# Substitutions in a nanobody designed against ribosomal protein uL29

The target was the archaeal large ribosomal subunit protein uL29.

Target sequence: MSIVHPTELRDMTPAEREAELEDLQTELMNSEAVKATGGQPENPGRISELRKAIARIKTIQREEGDLD

Starting nanobody, numbered sequentially along the chain: QVQLQESGGGLVQPGSSLRLSCAASGFRFSYSRLHWVRQAPGKGPEWVSIISGIAGFTNYATSVKGRFSISRDNPSKTLYLQMNSLRPEDSAVYYCAREELDDDRRKNSGRLAYRGQGTQVTVSS

Predicted complex (target, then binder):
């Protein structure tokens, strides 16, 4: 299951995609910090799904030309 | 033109629940960080809650955590705040707000651009 769908990501502007990426990266950092301190096992796929979402948005940023 | 319209406030007894709504138009609702902010008479604004864009991550002020729940319905462009276990200190005008993007840095700015007219919540014994 995806946190974000490719259709939504492609509909975004470059600024919106970068802002969403920031939110995803922040949530990933928070999840990794909780895990490192013995956090919740009840959502074992959360870090993996966040990494997938980040990779997907970076791919779409490249395809849409956001960097230039 | 960005428009935000809050509703759902009222006069209630302590311990009651209310659900506030914020109807939005004129901007890309689904992709925006949205906030609730409240202001009691004679006090500065107090941040209440945030919900992120598509991913829907939420956070809350310590004073409301566990009692309030923020949500959004992207098809109807409506933001909600479910307020449970209301206390007299929750009495305020509640505003929804959209967070501006920092176009120069292509990221979230932390700056709230718009607030609607607000909706009054009064919790009185």
């Amino acid at each position: 299951m995806s946190i974000v769908h490719p259709t939504e990501l492609r509909d975004m502007t470059p600024a919106e995609r970068e802002a969403e990426l920031e939110d995803l990266q922040t949530e990933l950092m928070n999840s990794e910090a909780v895990k490192a301190t013995g956090g919740q096992p009840e959502n074992p796929g959360r870090i993996s799904e966040l990494r997938k979402a980040i990779a997907r948005i970076k791919t779409i940023q490249r395809e849409e030309g956001d960097l230039d | 033109q960005v428009q935000l319209q809050e509703s759902g406030g009222g006069l209630v007894q302590p311990g009651s629940s209310l659900r506030l709504s914020c109807a939005a138009s004129g901007f890309r609702f689904s992709y925006s960080r949205l906030h609730w902010v409240r202001q009691a008479p004679g006090k500065g604004p107090e941040w209440v809650s945030i919900i992120s864009g598509i991913a829907g991550f939420t956070n809350y002020a310590t004073s409301v955590k566990g009692r309030f729940s923020i949500s959004r319905d992207n098809p109807s462009k409506t933001l909600y705040l479910q307020m449970n276990s209301l206390r007299p200190e929750d009495s305020a005008v509640y505003y929804c707000a959209r967070e501006e993007l920092d176009d120069d840095r292509r990221k979230n700015s932390g700056r709230l651009a718009y607030r609607g007219q607000g909706t009054q919540v009064t919790v009185s014994s």

No binder was made or assayed, and all structures and binding effects are computed predictions.

## 1. Candidate F57K

Grafting F57K onto the starting design greatly loosened its predicted grip on the target. Phe57, in CDR2, had rested against target Asp23, Leu24, Glu27 and Leu50, whereas the lysine variant could not be placed reliably. In this starting arrangement, the leucines probably favored an aromatic ring over a charged side chain. The starting design remained the baseline.

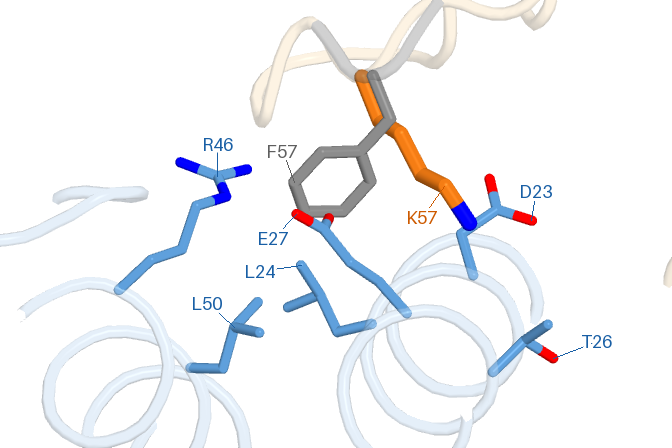
F57K is shown with the old side chain in gray, the new in orange, and target residues including Leu24, Glu27 and Leu50 in blue. In every panel, a dashed line is a polar contact in that particular model; the text follows the consensus of the predictions, so the two can differ.

## 2. Candidate Y31I

With Y31I present, the binder's modelled hold stayed about the same. Tyr31, in CDR1, had hydrogen-bonded to target Asp11 and lain against Met12 and Glu16. Isoleucine lost Asp11 but kept the other packing, while binder Ile54 shifted toward target Glu20 and Leu24. Gains and losses may have balanced, and the substitution was not retained.

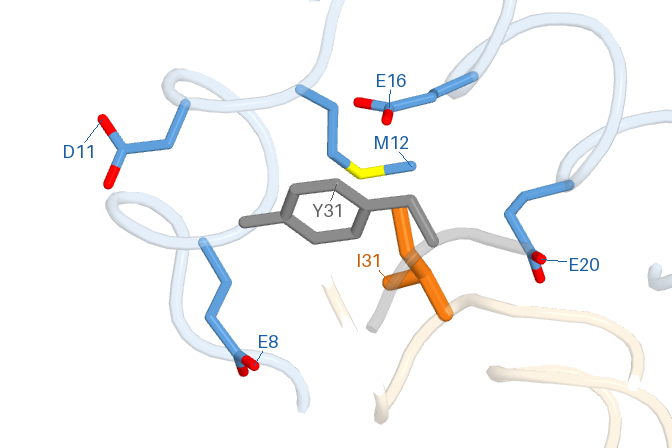
Y31I is shown beside target Asp11, Met12 and Glu16.

## 3. Candidate F57K/D103P/R106K/N108Y

Following F57K/D103P/R106K/N108Y, predicted binding was enhanced, and this candidate became the baseline. The binder shifted on the target, and its Lys57 formed a salt bridge with target Glu27. In CDR3, Pro103 only grazed target Ala15, as aspartate had. Binder Lys106 kept contact with target Glu18, added Ala15, and hydrogen-bonded to the backbone of Leu67 instead of Asp66. Binder Tyr108 gave up asparagine's hydrogen bonds to target Ala19, Glu22 and Asp23, lying across Ala19 and Glu20 and hydrogen-bonding to the latter.

No single substitution could be credited. F57K had been damaging alone, so its effect apparently depended on the accompanying changes.

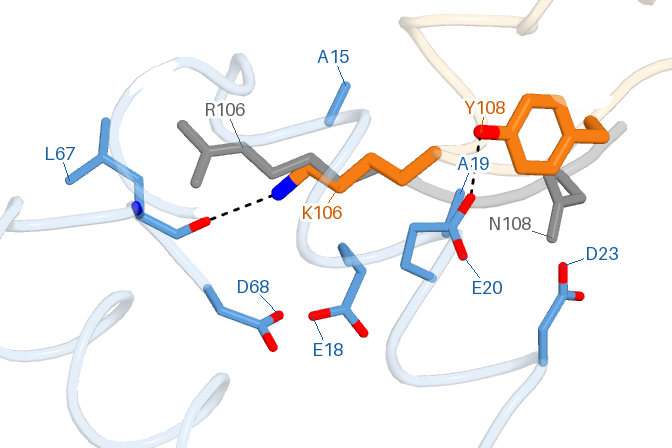
R106K and N108Y are shown with target Ala15, Glu18, Ala19, Glu20 and Leu67.

## 4. Candidate S30K

For the S30K variant, binding was expected to be much weaker than the baseline's. Ser30, in CDR1, had only brushed target Glu8, and the lysine variant had no dependable binding mode. The nearby acid might have seemed to invite a positive charge, but the long side chain may not have fitted. Serine was kept.

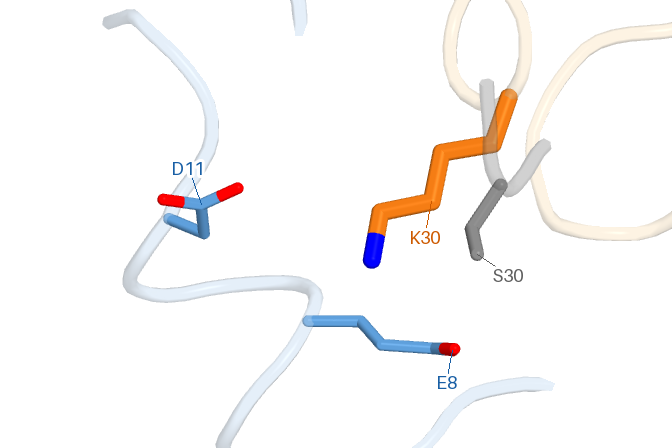
S30K is shown near target Glu8 and Asp11.

## 5. Candidate D104S

When D104S was put into the binder, predicted affinity held roughly steady. Neither residue at this CDR3 position made lasting contact with the target, which probably explained why removing the charge mattered little. The baseline was unchanged.

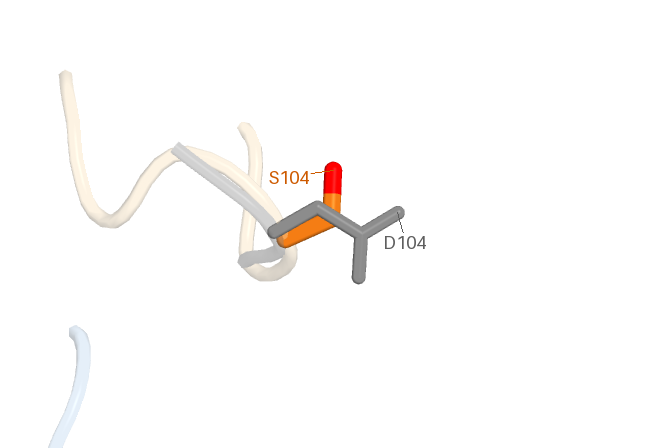
D104S is shown with no target residue close enough to draw.

## 6. Candidate S32A

Grafting S32A onto the baseline left its computed grip essentially unchanged. This CDR1 position did not engage the target consistently, with or without its hydroxyl group, and the candidate was not adopted.

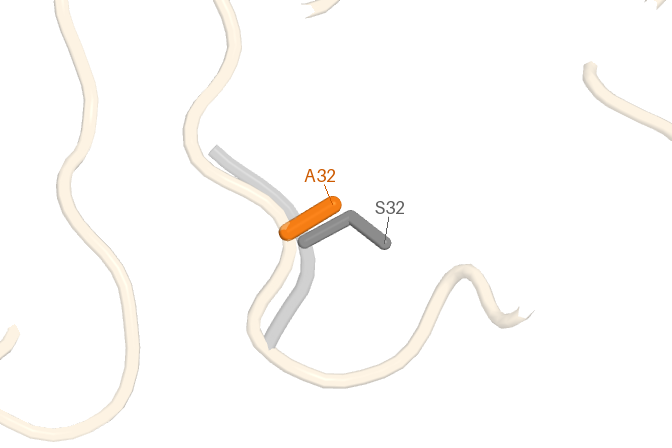
S32A is shown without target residues, none being nearby.

## 7. Candidate A55M

With A55M present, the binder's predicted hold loosened. Ala55, in CDR2, had hydrogen-bonded through its backbone to target Arg46. Methionine lost that bond and pressed against target Leu24, Arg46, Glu49 and Leu50, while CDR1 lost packing against target Val4, Glu8 and Met12. The added bulk seemed to gain local contact at the expense of the neighboring loop, and alanine was kept.

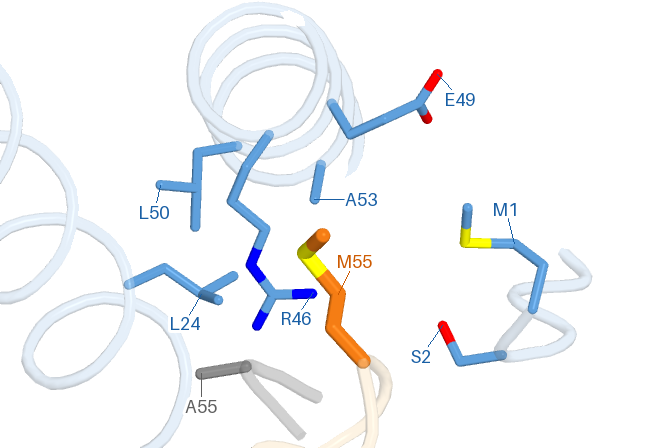
A55M is shown among target Leu24, Arg46, Glu49 and Leu50.

## 8. Candidate I54Y

Following I54Y, modelled binding was sharply reduced. Ile54, in CDR2, had nestled among target Val4, Met12, Glu20 and Leu24, with its backbone hydrogen-bonded to Glu20. The tyrosine variant yielded no credible complex and was discarded. This largely nonpolar patch probably suited a compact aliphatic side chain better than a long ring with a polar tip.

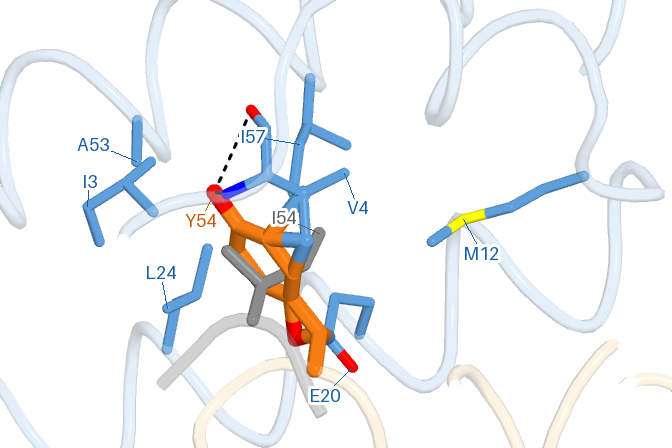
I54Y is shown with target Val4, Met12, Glu20 and Leu24.

## 9. Candidate K106V

For the K106V variant, binding was expected to be weaker than the baseline's. Binder Lys106 had stretched along target Ala15 and Glu18 and hydrogen-bonded to the Leu67 backbone. Valine merely skimmed target Glu18, Ala19 and Glu22, presumably because it lacked the reach and donor group shared by lysine and arginine. Lysine was retained.

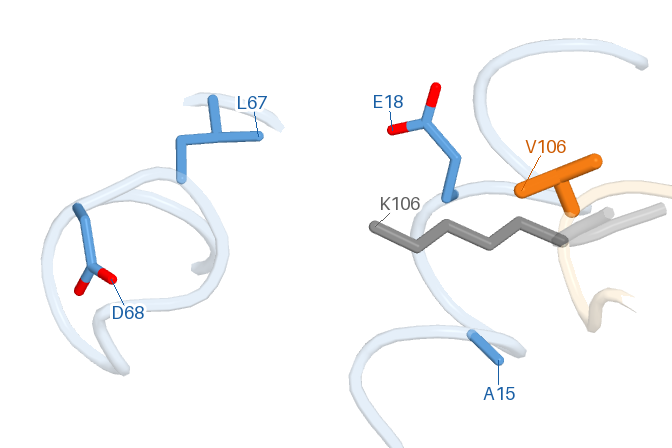
K106V is shown beside target Ala15, Glu18 and Leu67.

## 10. Candidate Y108S

When Y108S was put into the binder, predicted affinity fell steeply. Binder Tyr108 had covered target Ala19 and Glu20 and hydrogen-bonded to Glu20, while the serine variant's placement was uncertain. Serine was probably too short to supply either these contacts or those of the original asparagine. Tyrosine stayed.

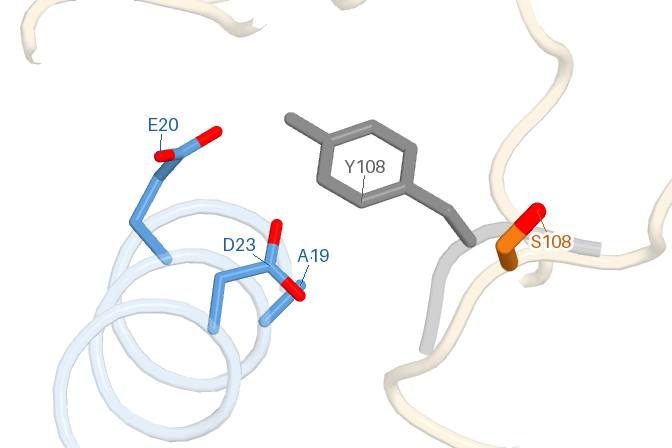
Y108S is overlaid on the earlier design's pose, beside target Ala19, Glu20 and Asp23.

## 11. Candidate R28T/S30T/Y31F/G53S

Grafting R28T/S30T/Y31F/G53S onto the baseline greatly loosened its predicted grip, and no reliable complex emerged. The substitutions removed the charge that paired binder Arg28 with target Glu16, and the hydroxyl of binder Tyr31, which had hydrogen-bonded to target Glu8. They also enlarged binder Ser30 and Gly53, both lightly touching the target. These effects could not be separated, and none of the changes was kept.

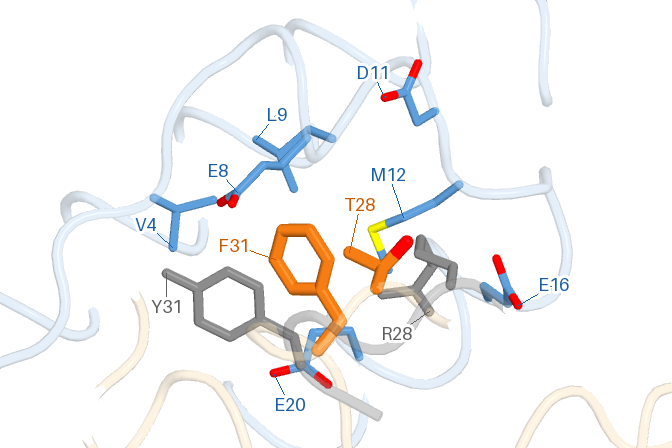
Y31F and R28T are shown with target Val4, Glu8, Asp11, Met12 and Glu16.

## 12. Candidate R28G

With R28G present, the binder's modelled hold tightened greatly, and this candidate became the baseline. Arg28, in CDR1, had lain against target Asp11 and Met12 and formed a salt bridge with Glu16, whereas glycine made no stable contact. Some packing was also lost at binder Tyr31 and Lys107.

However, target Ser2 gained hydrogen bonds with the binder's Ser30 and Ile54 backbones and its framework residue Asn74. A small, flexible residue may have let the binder settle against the target's N-terminus, an arrangement apparently worth more than the salt bridge.

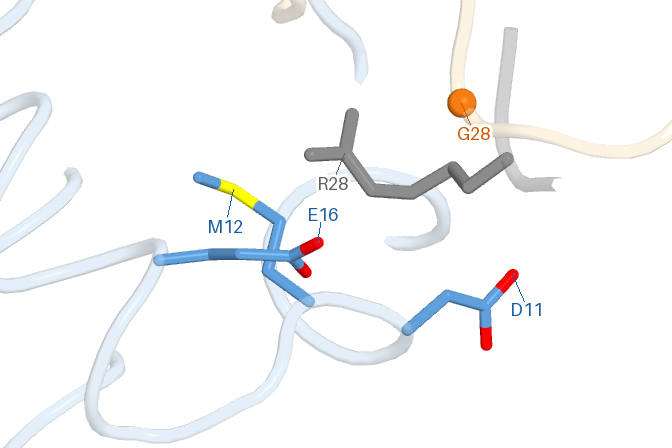
R28G is shown near target Asp11, Met12 and Glu16.

## 13. Candidate R33N

Following R33N, predicted binding was severely reduced. Arg33, in CDR1, had formed a salt bridge with target Asp23, and the variant could not be positioned with confidence. Asparagine, shorter and neutral, probably could not replace that pairing, and arginine was retained.

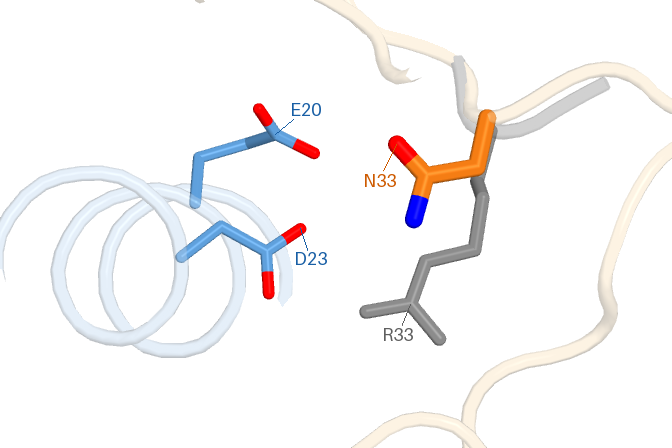
R33N is overlaid on the earlier design's pose, near target Glu20 and Asp23.

## 14. Candidate S32A

For the S32A variant, now made alongside Gly28, binding was expected to be stronger than the baseline's, and the substitution was carried forward. Binder residue 32 still had no persistent target contact, but neighboring Tyr31 regained its packing against target Val4. The benefit was probably indirect, perhaps through loop shape, and depended on context, since the same substitution had earlier been neutral.

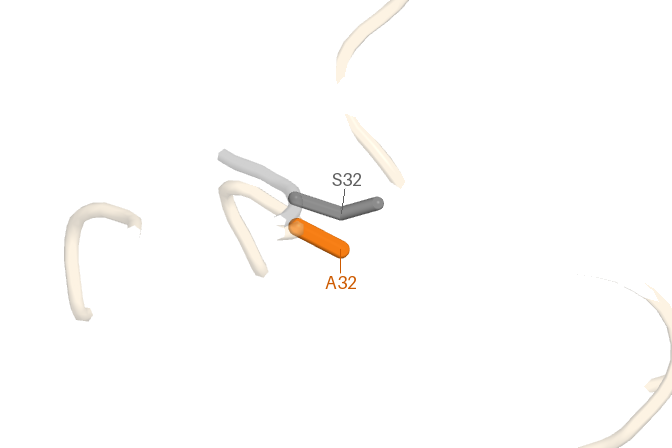
S32A is shown with no target residue within drawing range.

## 15. Candidate A55Y

When A55Y was put into the binder, computed affinity fell sharply. Tyrosine contacted target Met1, Leu24, Arg46 and Ala53, but alanine's backbone hydrogen bond to Arg46 disappeared. Binder Ser30 and Ile54 also lost their bonds to target Ser2, and binder Tyr31 left target Val4. As with methionine, bulk here appeared to dislodge nearby contacts, and the baseline stood.

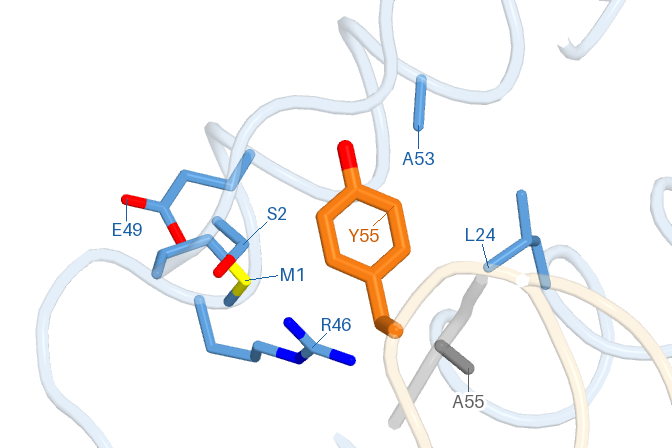
A55Y is shown among target Met1, Ser2, Leu24, Arg46 and Ala53.

## 16. Candidate S30G/R33Q/K57H/K107R

Grafting S30G/R33Q/K57H/K107R onto the baseline left its predicted grip far looser, with no well-defined binding mode. Binder Ser30 had hydrogen-bonded to target Ser2 and Glu8, while binder Arg33, Lys57 and Lys107 had paired with target Asp23, Glu27 and Glu22, respectively. Reduced positive charge opposite this acidic helix was a plausible cause, though no substitution was isolated. The candidate was dropped.

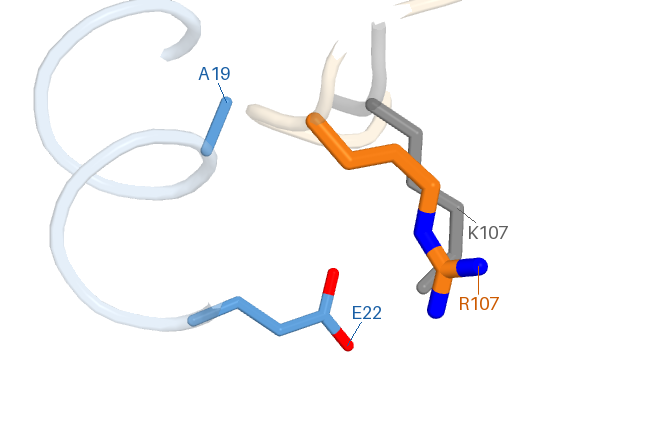
K107R is overlaid on the earlier design's pose, beside target Ala19 and Glu22.

## 17. Candidate G28N/G53S/K57T/K106R

With G28N/G53S/K57T/K106R present, the binder's modelled hold loosened drastically, and its position became uncertain. Threonine could not reproduce the salt bridge from binder Lys57 to target Glu27, and replacing the glycines may have constrained CDR1 and CDR2. Arginine had been accommodated at binder position 106 in the starting design, but individual contributions remained unresolved. The baseline was kept.

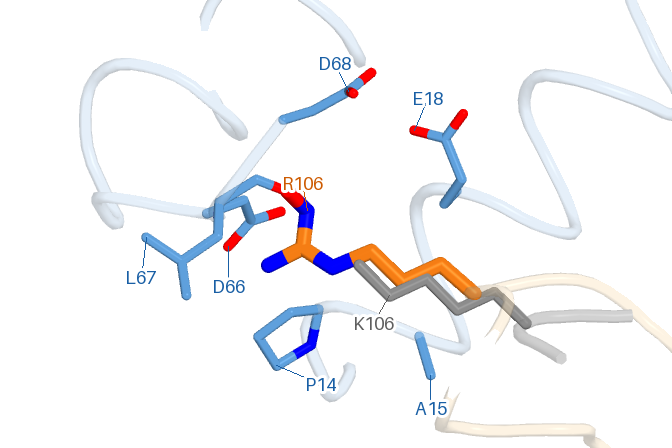
K106R is shown with target Ala15, Glu18, Asp66 and Leu67.

## 18. Candidate Y31F/I54Y/L101V/K107A

Following Y31F/I54Y/L101V/K107A, predicted binding was greatly reduced, and no convincing complex was obtained. Binder Tyr31 had contacted target Val4 and Met12, binder Leu101 had covered target Ala15, Glu16 and Ala19, and binder Lys107 had paired with target Glu22. I54Y had been very damaging alone and may have sufficed, although shortening the CDR3 side chains could have contributed. The candidate was set aside.

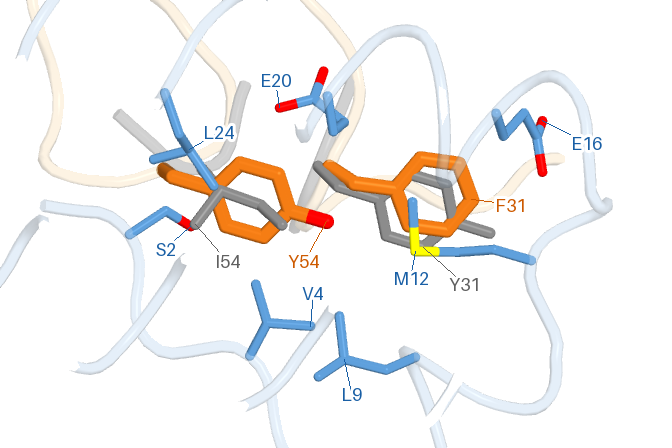
I54Y and Y31F are overlaid on the earlier design's pose, with target Val4, Met12, Glu20 and Leu24.

## The resulting design and the target's preferences

The best design was candidate 14, which carried R28G/S32A/F57K/D103P/R106K/N108Y and was predicted to bind far more strongly than the starting nanobody.

Final sequence: QVQLQESGGGLVQPGSSLRLSCAASGFGFSYARLHWVRQAPGKGPEWVSIISGIAGKTNYATSVKGRFSISRDNPSKTLYLQMNSLRPEDSAVYYCAREELDPDRKKYSGRLAYRGQGTQVTVSS

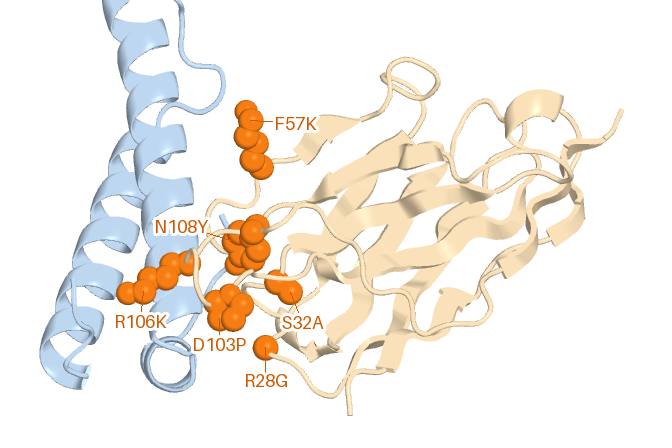
The final complex is shown with the target in pale blue, the binder in pale orange, and side chains differing from the start as orange spheres.

The predictions favored basic side chains facing the target's acidic helix, where binder Arg33, Lys57, Arg98 and Lys107 paired with target Asp23, Glu27, Glu16 and Glu22, respectively. Arg98 was never varied, so its role was inferred from structure alone. Nonpolar packing came from binder Tyr31 and a compact Ile54 around target Val4, and from binder Leu101 near target Ala15 and Ala19. In CDR3, the predictions also favored a long hydrogen-bond donor at 106 and tyrosine over serine at 108. Glycine at binder position 28 accompanied hydrogen bonding from Ser30, Ile54 and Asn74 to target Ser2, and in that setting alanine was preferred at binder position 32.

The predictions disfavored bulk at binder position 55, tyrosine at 54, lysine at 30, short side chains at 106 and 108, and loss of the arginine at 33. Overall, they favored a binder that met the acidic helix with positive charge while staying small at positions 28 and 55.